User: How can a small helical binder cover a surface of greasy, aromatic side chains while also satisfying the polar groups around it? My target is an ADP-ribosyl cyclase/cyclic ADP-ribose hydrolase from Vitis, possibly just one domain of it.

Target sequence: MASTSNPKRPSSSSNSKWRYDVVLSFRGEDTRNNFTSHLYKALDHANIETFIDDEGLPRGEEIAPELLKAIEGSRIALIVFSKTYAHSKWCLDELVKIMECEKEKGQQVFPIFYHVEPSEVRNQTGIYGEAFNNHERNADEEKKKKKIEQWRTALRKAGNLSGFPLQDR

Starting binder: EEEEERERRIERELEKIVIKAMIRLIKTFLKMKDAGNISKDAINAIVADVGAKFKEDLREFLKKNQ

Modelled complex:
């Protein structure tokens, strides 16, 4: 009889320290109500435990703690590179963290190039180049320049990953 | 208007094909990881198999929509 609250919800199939199978990184303004929502529903329907963050929540310049934990605790990071992804400092900070987890923990990263060319992401050209013109214009000295270089490095690495089957030309 | 709606419908169908491929990739990767069988060769084989099926689905879609 389900008469009392049990101990914390047991993790029957997952005794590992992973919190999620997939963490989604995306620009809500571009894809929240279309592609990413459909992707999330498909993942959920397939019983893939997925973290999706509401990027619209106003925050300072730091990644929300819950999102950081999800990135660190996910087996796969799925990145939706869209037109204005690089305009968001939050998205870029998430990307840097994702690429750190890929390097340090072997987290699998699958990029999706949604109406952007992989070369635009990799080389920060086109609309991604415009985003970085804005970031550099607003940068004061050493600290912000170092952060911008971290963002560029992360995009270069992610843009060189095989984003199969979404690496279309 | 009708042309814009047709273009949106086509775009949604393309997105479904992409999402289907991504789900297949992720499910296969997770299954292999759970079995402890994660080598670069195994990952490459998964990507190749998903890619072949994705290209087939895309080719059929393009024939349907000329």
């Amino acid at each position: 009889m389900a008469s009392t609250s049990n101990p914390k919800r047991p993790s029957s199939s997952s005794n590992s320290k992973w919190r999620y199978d997939v963490v989604l990184s995306f620009r809500g303004e571009d894809t929240r109500n279309n592609f990413t929502s459909h992707l999330y529903k498909a993942l959920d329907h397939a019983n893939i435990e997925t973290f999706i963050d509401d990027e619209g929540l106003p925050r300072g310049e730091e990644i929300a703690p819950e999102l950081l934990k999800a990135i660190e605790g996910s087996r796969i990071a799925l990145i939706v590179f869209s037109k204005t992804y690089a305009h968001s400092k939050w998205c870029l900070d998430e990307l840097v963290k994702i690429m750190e987890c890929e390097k340090e923990k072997g987290q699998q990263v699958f990029p999706i190039f949604y109406h952007v060319e992989p070369s635009e992401v990799r080389n920060q050209t086109g609309i991604y180049g415009e985003a970085f013109n804005n970031h550099e214009r607003n940068a004061d000295e050493e600290k912000k320049k170092k952060k911008i270089e971290q963002w560029r490095t992360a995009l270069r690495k992610a843009g060189n990953l095989s984003g199969f089957p979404l690496q279309d030309r | 208007e009708e042309e814009e709606e047709r273009e949106r419908r086509i775009e949604r169908e393309l997105e479904k094909i992409v999402i289907k491929a991504m789900i297949r990739l992720i499910k296969t990767f997770l299954k292999m990881k759970d079995a402890g069988n994660i080598s670069k060769d195994a990952i490459n084989a998964i990507v190749a198999d998903v890619g072949a099926k994705f290209k087939e689905d895309l080719r059929e879609f393009l024939k349907k929509n000329q």

Expert: All structures and outcomes here are computed, and none is measured. The binder's first helix lays V18, I19, M22, I23, L25, I26, F29 and L30 across a surface that includes target F35, L39, I76, F110 and I112. Binder E11 and E15 make hydrogen bonds at one end, and D34 forms a salt bridge at the other. The second helix meets target F164 and P165. This design is the initial baseline.

User: What do E11->Q, A21->S and F54->R do together?

Expert: They are predicted to be harmless but bring no gain, so the baseline stays. Q11 gives up the hydrogen bond to target H115, and S21 only grazes target F164. R54 trades packing against target P165 for a hydrogen bond to its backbone. Gains and losses may cancel.

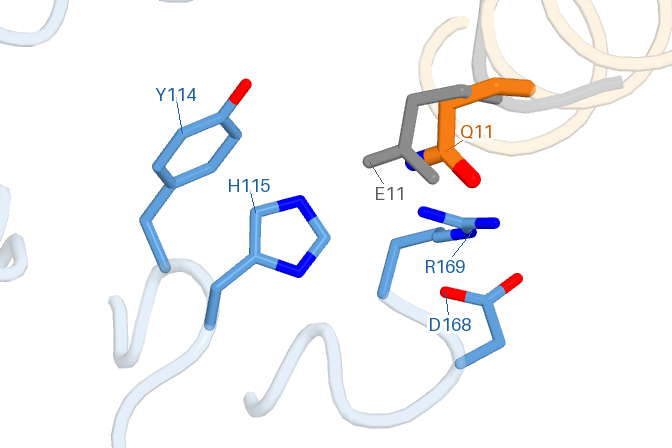
E11->Q is shown near target Y114, H115, D168 and R169, with the old side chain gray, the new one orange and target residues blue. Dashes in these pictures mark polar contacts in a single prediction; the text follows the consensus of the predictions, so the two can differ.

User: What about E15->I?

Expert: It is expected to hurt, and E15 stays. The glutamate lies against target F35 and Y114 and hydrogen-bonds to the tyrosine, whereas isoleucine keeps only F35. The position seems to benefit from a long side chain with a polar tip.

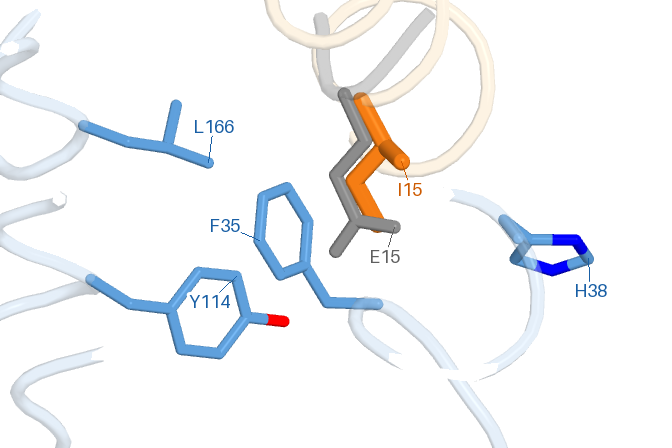
E15->I is shown with target F35, H38, Y114 and L166.

User: How does a variant with I26->T, I43->T and V47->L fare?

Expert: The calculation favors it, and it becomes the baseline. The smaller T26 keeps target I48 and I76 but loses V22 and L78, while T43 skims target Q108 as before. On the second helix, L47 reaches target F110, where valine had no steady contact. That added nonpolar packing is a plausible cause, though no mutation is tested alone.

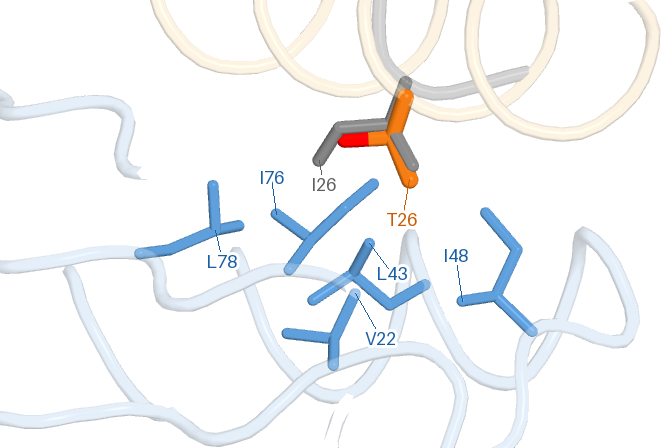
I26->T is shown among target V22, L43, I48, I76 and L78.

User: And E11->K?

Expert: This is predicted to destabilize the complex, so it is dropped. The hydrogen bond to target H115 gives way to glancing contact with Y114 and H115. The glutamine variant also lost that bond, with no net cost, so the positive charge may be part of the problem.

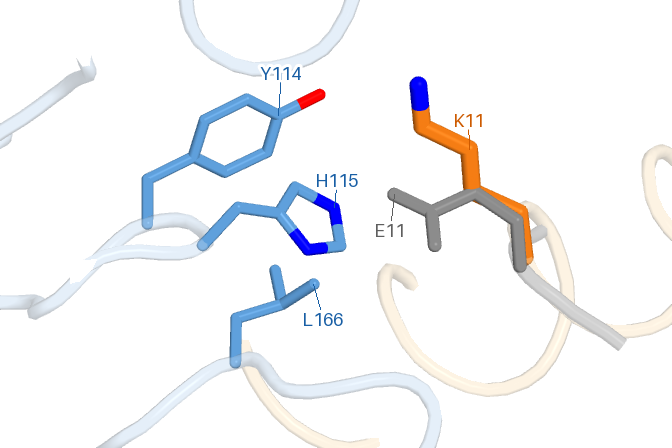
E11->K is shown beside target Y114, H115 and L166.

User: What happens with F29->W?

Expert: It is expected to help, and W29 joins the baseline. Tryptophan keeps phenylalanine's contacts with target I76 and Q108, extends to F110 and hydrogen-bonds to Q108. Binder T43 now meets F110 too. The larger ring, with its NH donor, appears to suit a spot where nonpolar and polar groups meet.

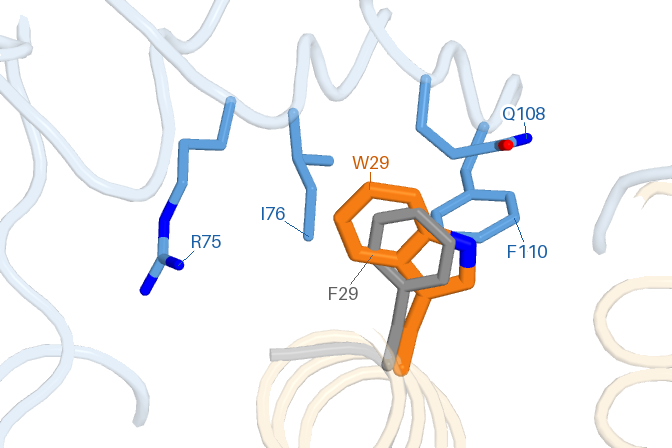
F29->W is shown with target R75, I76, Q108 and F110.

User: How about L25->D?

Expert: It is predicted to be very harmful, and L25 stays. Leucine rests on target F110, while aspartate meets F164 instead. Binder W29 and T43 also lose F110, and V50 loses F164. A carboxylate among these rings probably pays heavily for shedding water, which new contacts elsewhere do not offset.

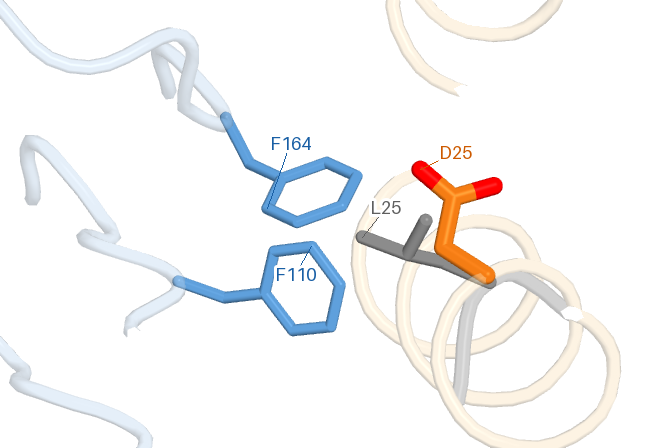
L25->D is shown with target F110 and F164.

User: What comes of E15->M, I19->V and L30->E?

Expert: The calculation strongly disfavors them, so the baseline holds. No reliable binding arrangement emerges, leaving only the old contacts to read. E15 bonds to target Y114, I19 sits on F35, H38 and L39, and L30 covers D21, I48, R75 and I76. Disturbing these widely spaced supports together may be too much.

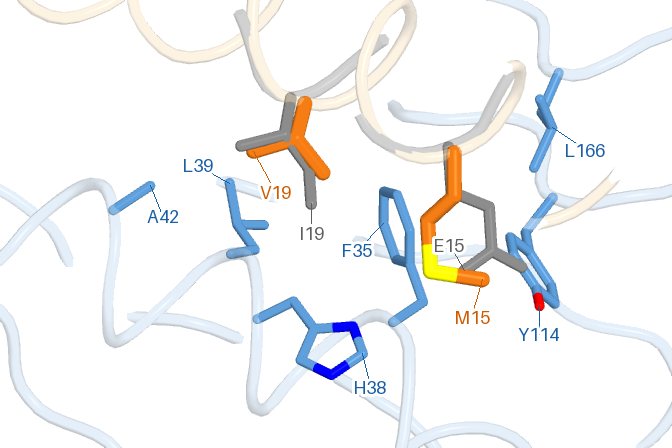
I19->V and E15->M are shown, with the variant laid onto the earlier design's pose, near target F35, H38, L39, A42, Y114 and L166.

User: And E11->D, L25->M and L30->F?

Expert: These are expected to hurt badly and are not kept. The binder's placement is again uncertain. Shortening E11 could weaken its bond to target H115, and replacing the leucines could upset the fit around target F110 and I76, but the cause is unresolved.

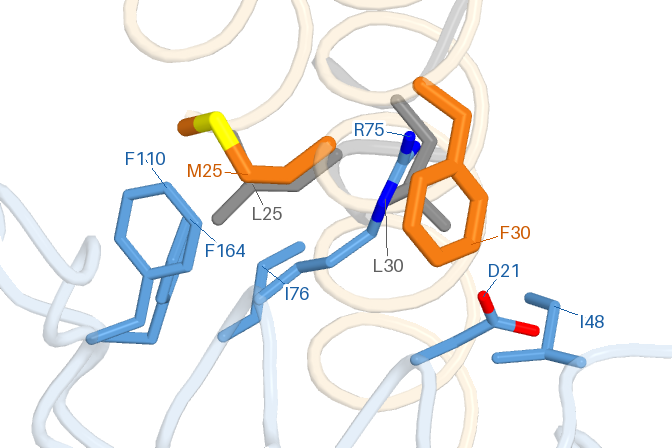
L30->F and L25->M are shown with target D21, I48, R75, I76, F110 and F164.

User: What does L25->I do?

Expert: It is predicted to be neutral, so the baseline keeps leucine. Isoleucine retains target F110 and adds F164, while binder T43 loses F110. Set beside aspartate, this suggests that nonpolar character matters more here than exact branching.

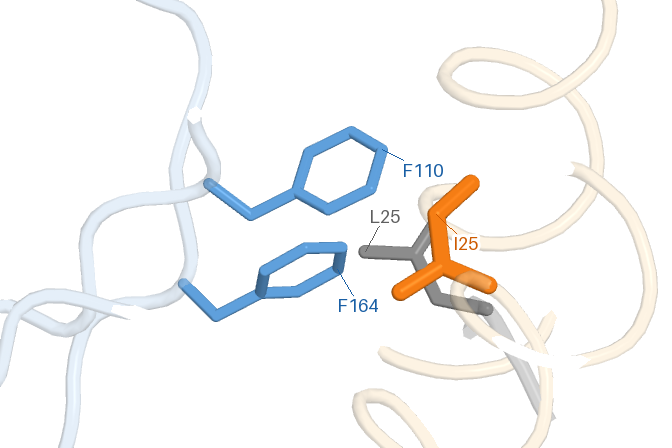
L25->I is shown with target F110 and F164.

User: How do E11->A, W29->F and L30->F fare?

Expert: They are predicted to destabilize the complex severely, and the baseline is unchanged. The model finds no convincing position for the binder. Alanine cannot hydrogen-bond to target H115, F29 undoes a helpful mutation, and F30 puts a rigid ring where leucine met target I76 and its neighbors. Any of these could contribute.

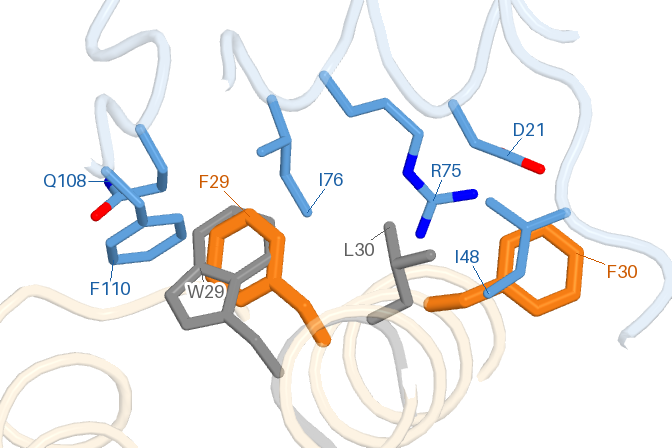
L30->F and W29->F are shown with target D21, I48, R75, I76, Q108 and F110.

User: What about L14->E, V18->L and N37->K?

Expert: The set is predicted to be helpful, and all three enter the baseline. L18 lies on target F35 and L166, as valine did. E14 still brushes L166 and now also R169, while loop position 37 has no steady contact either way. Elsewhere, binder M22 gains target L39, L47 gains F164, and T26 exchanges I48 for L78. Fuller packing or charge complementarity might explain the result, but the credit cannot be divided.

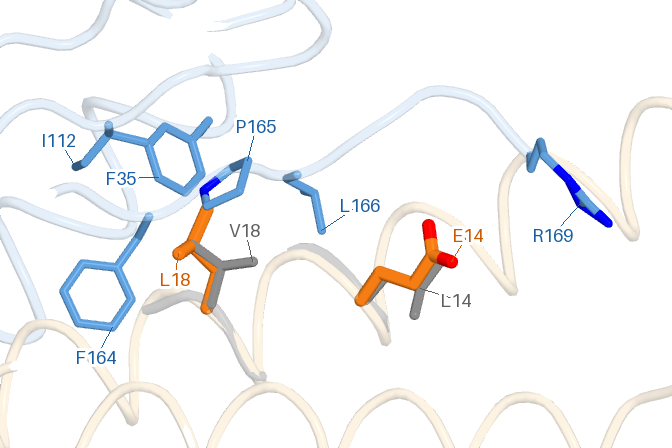
V18->L and L14->E are shown with target F35, I112, F164, P165, L166 and R169.

User: What is the effect of K27->N, L30->F and F54->E?

Expert: They are strongly disfavored by the calculation and are discarded. N27 mostly loses lysine's contact with target I48, and F30 loses I48 as well. E54 only skims target F164, where phenylalanine packed. Lost nonpolar cover in both regions is a likely reason. L30->F recurs in poorly performing variants, though never alone.

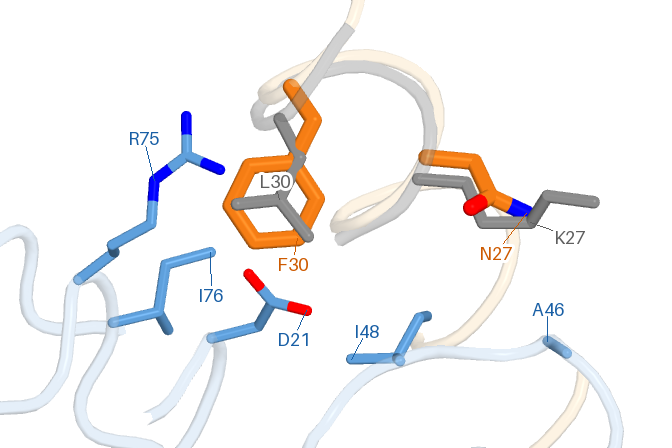
L30->F and K27->N are shown with target D21, A46, I48, R75 and I76.

User: And E11->N, T26->M and V50->F?

Expert: This variant is expected to hurt, so the baseline stands. N11 hydrogen-bonds to target R169 instead of H115, and M26 adds target L43 to I76 and L78. However, F50 has no steady contact where valine met target F164, and binder F54 loses that ring too. Poorer seating of the second helix may outweigh the additions.

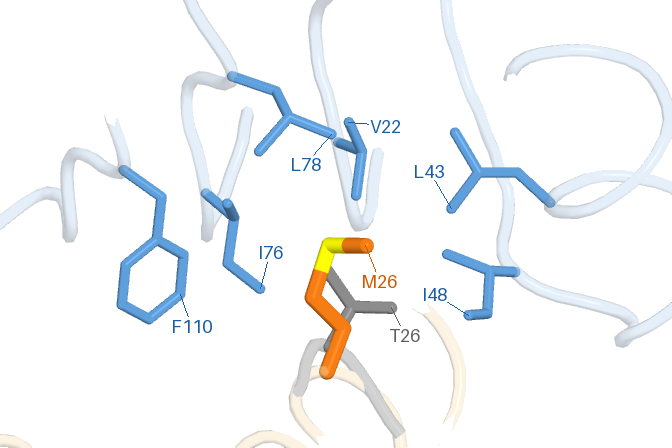
T26->M is shown among target V22, L43, I48, I76, L78 and F110.

User: What do I19->T, W29->F and D34->R do?

Expert: They are predicted to be very harmful, and none is retained. T19 keeps target L39 but loses F35 and H38. R34 removes the salt bridge with target R75, putting a positive charge in the acid's place. F29 meets the same residues as W29, whose hydrogen bond is already absent in this baseline, so the contacts show no clear cost there.

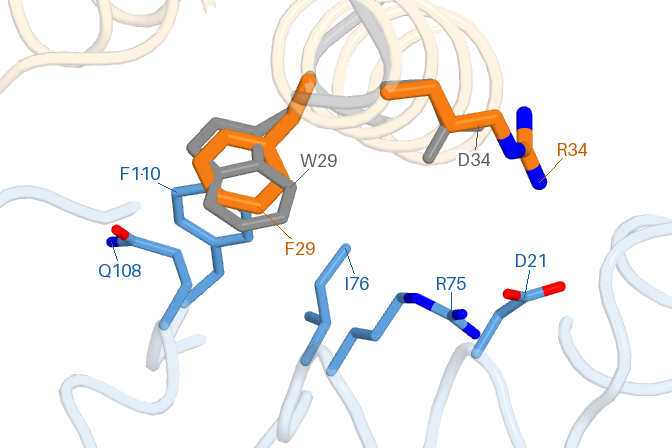
W29->F and D34->R are shown with target D21, R75, I76, Q108 and F110.

User: How about E15->S, K33->I and L47->Q?

Expert: The calculation disfavors them by a wide margin, leaving the baseline as it is. S15 still hydrogen-bonds to target Y114 but no longer packs against it or F35. Q47 leaves target F110 and F164 for S162. I33 sits closer against target R75 than lysine did, but that apparently cannot make up for the lost aromatic contacts.

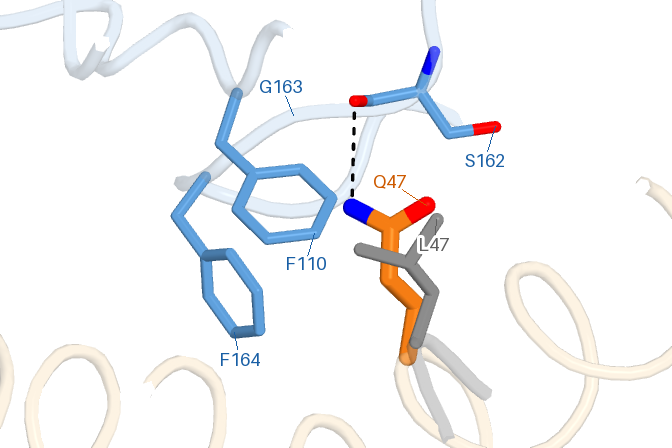
L47->Q is shown with target F110, S162, G163 and F164.

User: What about K55->A?

Expert: It is expected neither to help nor to hurt, and K55 stays. Neither side chain on the second helix has a steady target contact, which probably explains the tolerance. Binder M22 and T43 lose some packing without a net effect.

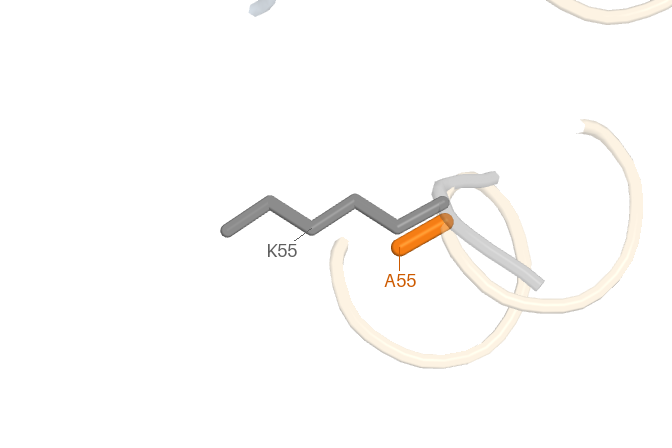
K55->A is shown, with no target residue close enough to draw.

User: And I23->V, V50->T and G51->K?

Expert: Together they are predicted to be harmless, with no advantage, so the baseline remains. V23 keeps target A42 and L43, and T50 keeps F164. K51 lies along target G163 and F164 and hydrogen-bonds to S162 and the G163 backbone, where glycine hardly made contact. Binder M22 and K27 lose packing, which may offset those gains.

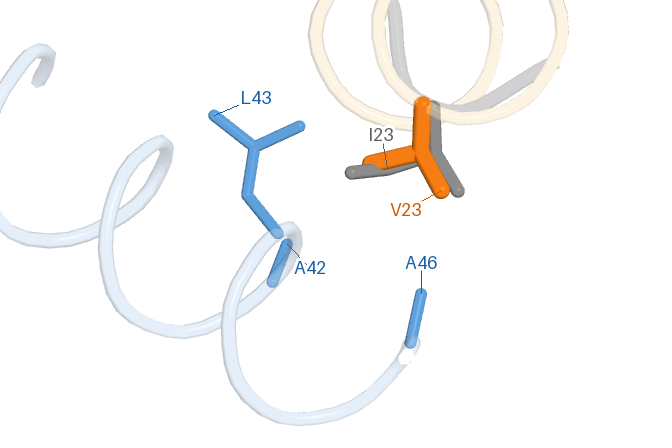
I23->V is shown with target A42, L43 and A46.

User: Which design is best overall?

Expert: It carries L14->E, V18->L, I26->T, F29->W, N37->K, I43->T and V47->L. The calculation favors it far above the start, and its predicted interface is confident.

Final binder: EEEEERERRIEREEEKILIKAMIRLTKTWLKMKDAGKISKDATNAILADVGAKFKEDLREFLKKNQ

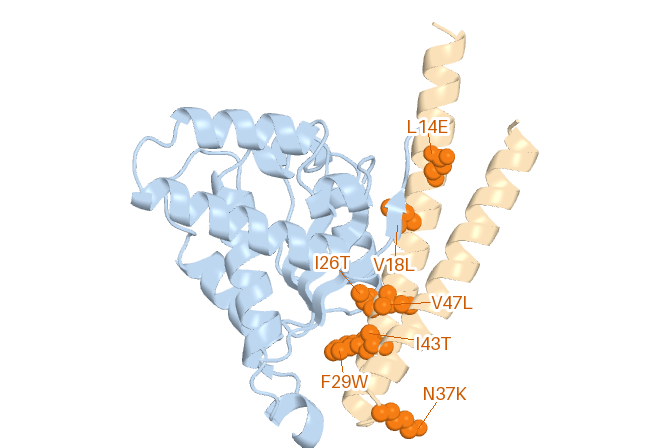
The final complex is shown with the target pale blue, the binder pale orange and the side chains that differ from the start as orange spheres.

User: What does this target want from a binder?

Expert: The predictions favor a long nonpolar face with polar ends. Binder L18, I19, M22 and I23 cover the region around target F35, L39 and L43. L25, L47, V50 and F54 supply nonpolar contact with target F110 and F164, while T26, W29 and L30 gather around target I76. Single mutations support tryptophan at 29, leucine or isoleucine at 25, and glutamate at 15 for both packing and bonding to target Y114. The favored design also keeps E11 by target H115 and D34 by target R75.

The predictions argue against aspartate at 25, lysine at 11 and isoleucine at 15. More tentatively, since these come only in combinations, they disfavor phenylalanine at 30 or 50, arginine at 34, threonine at 19, glutamine at 47 and glutamate at 54. New hydrogen bonds do not appear to replace lost packing against the target's aromatic rings reliably.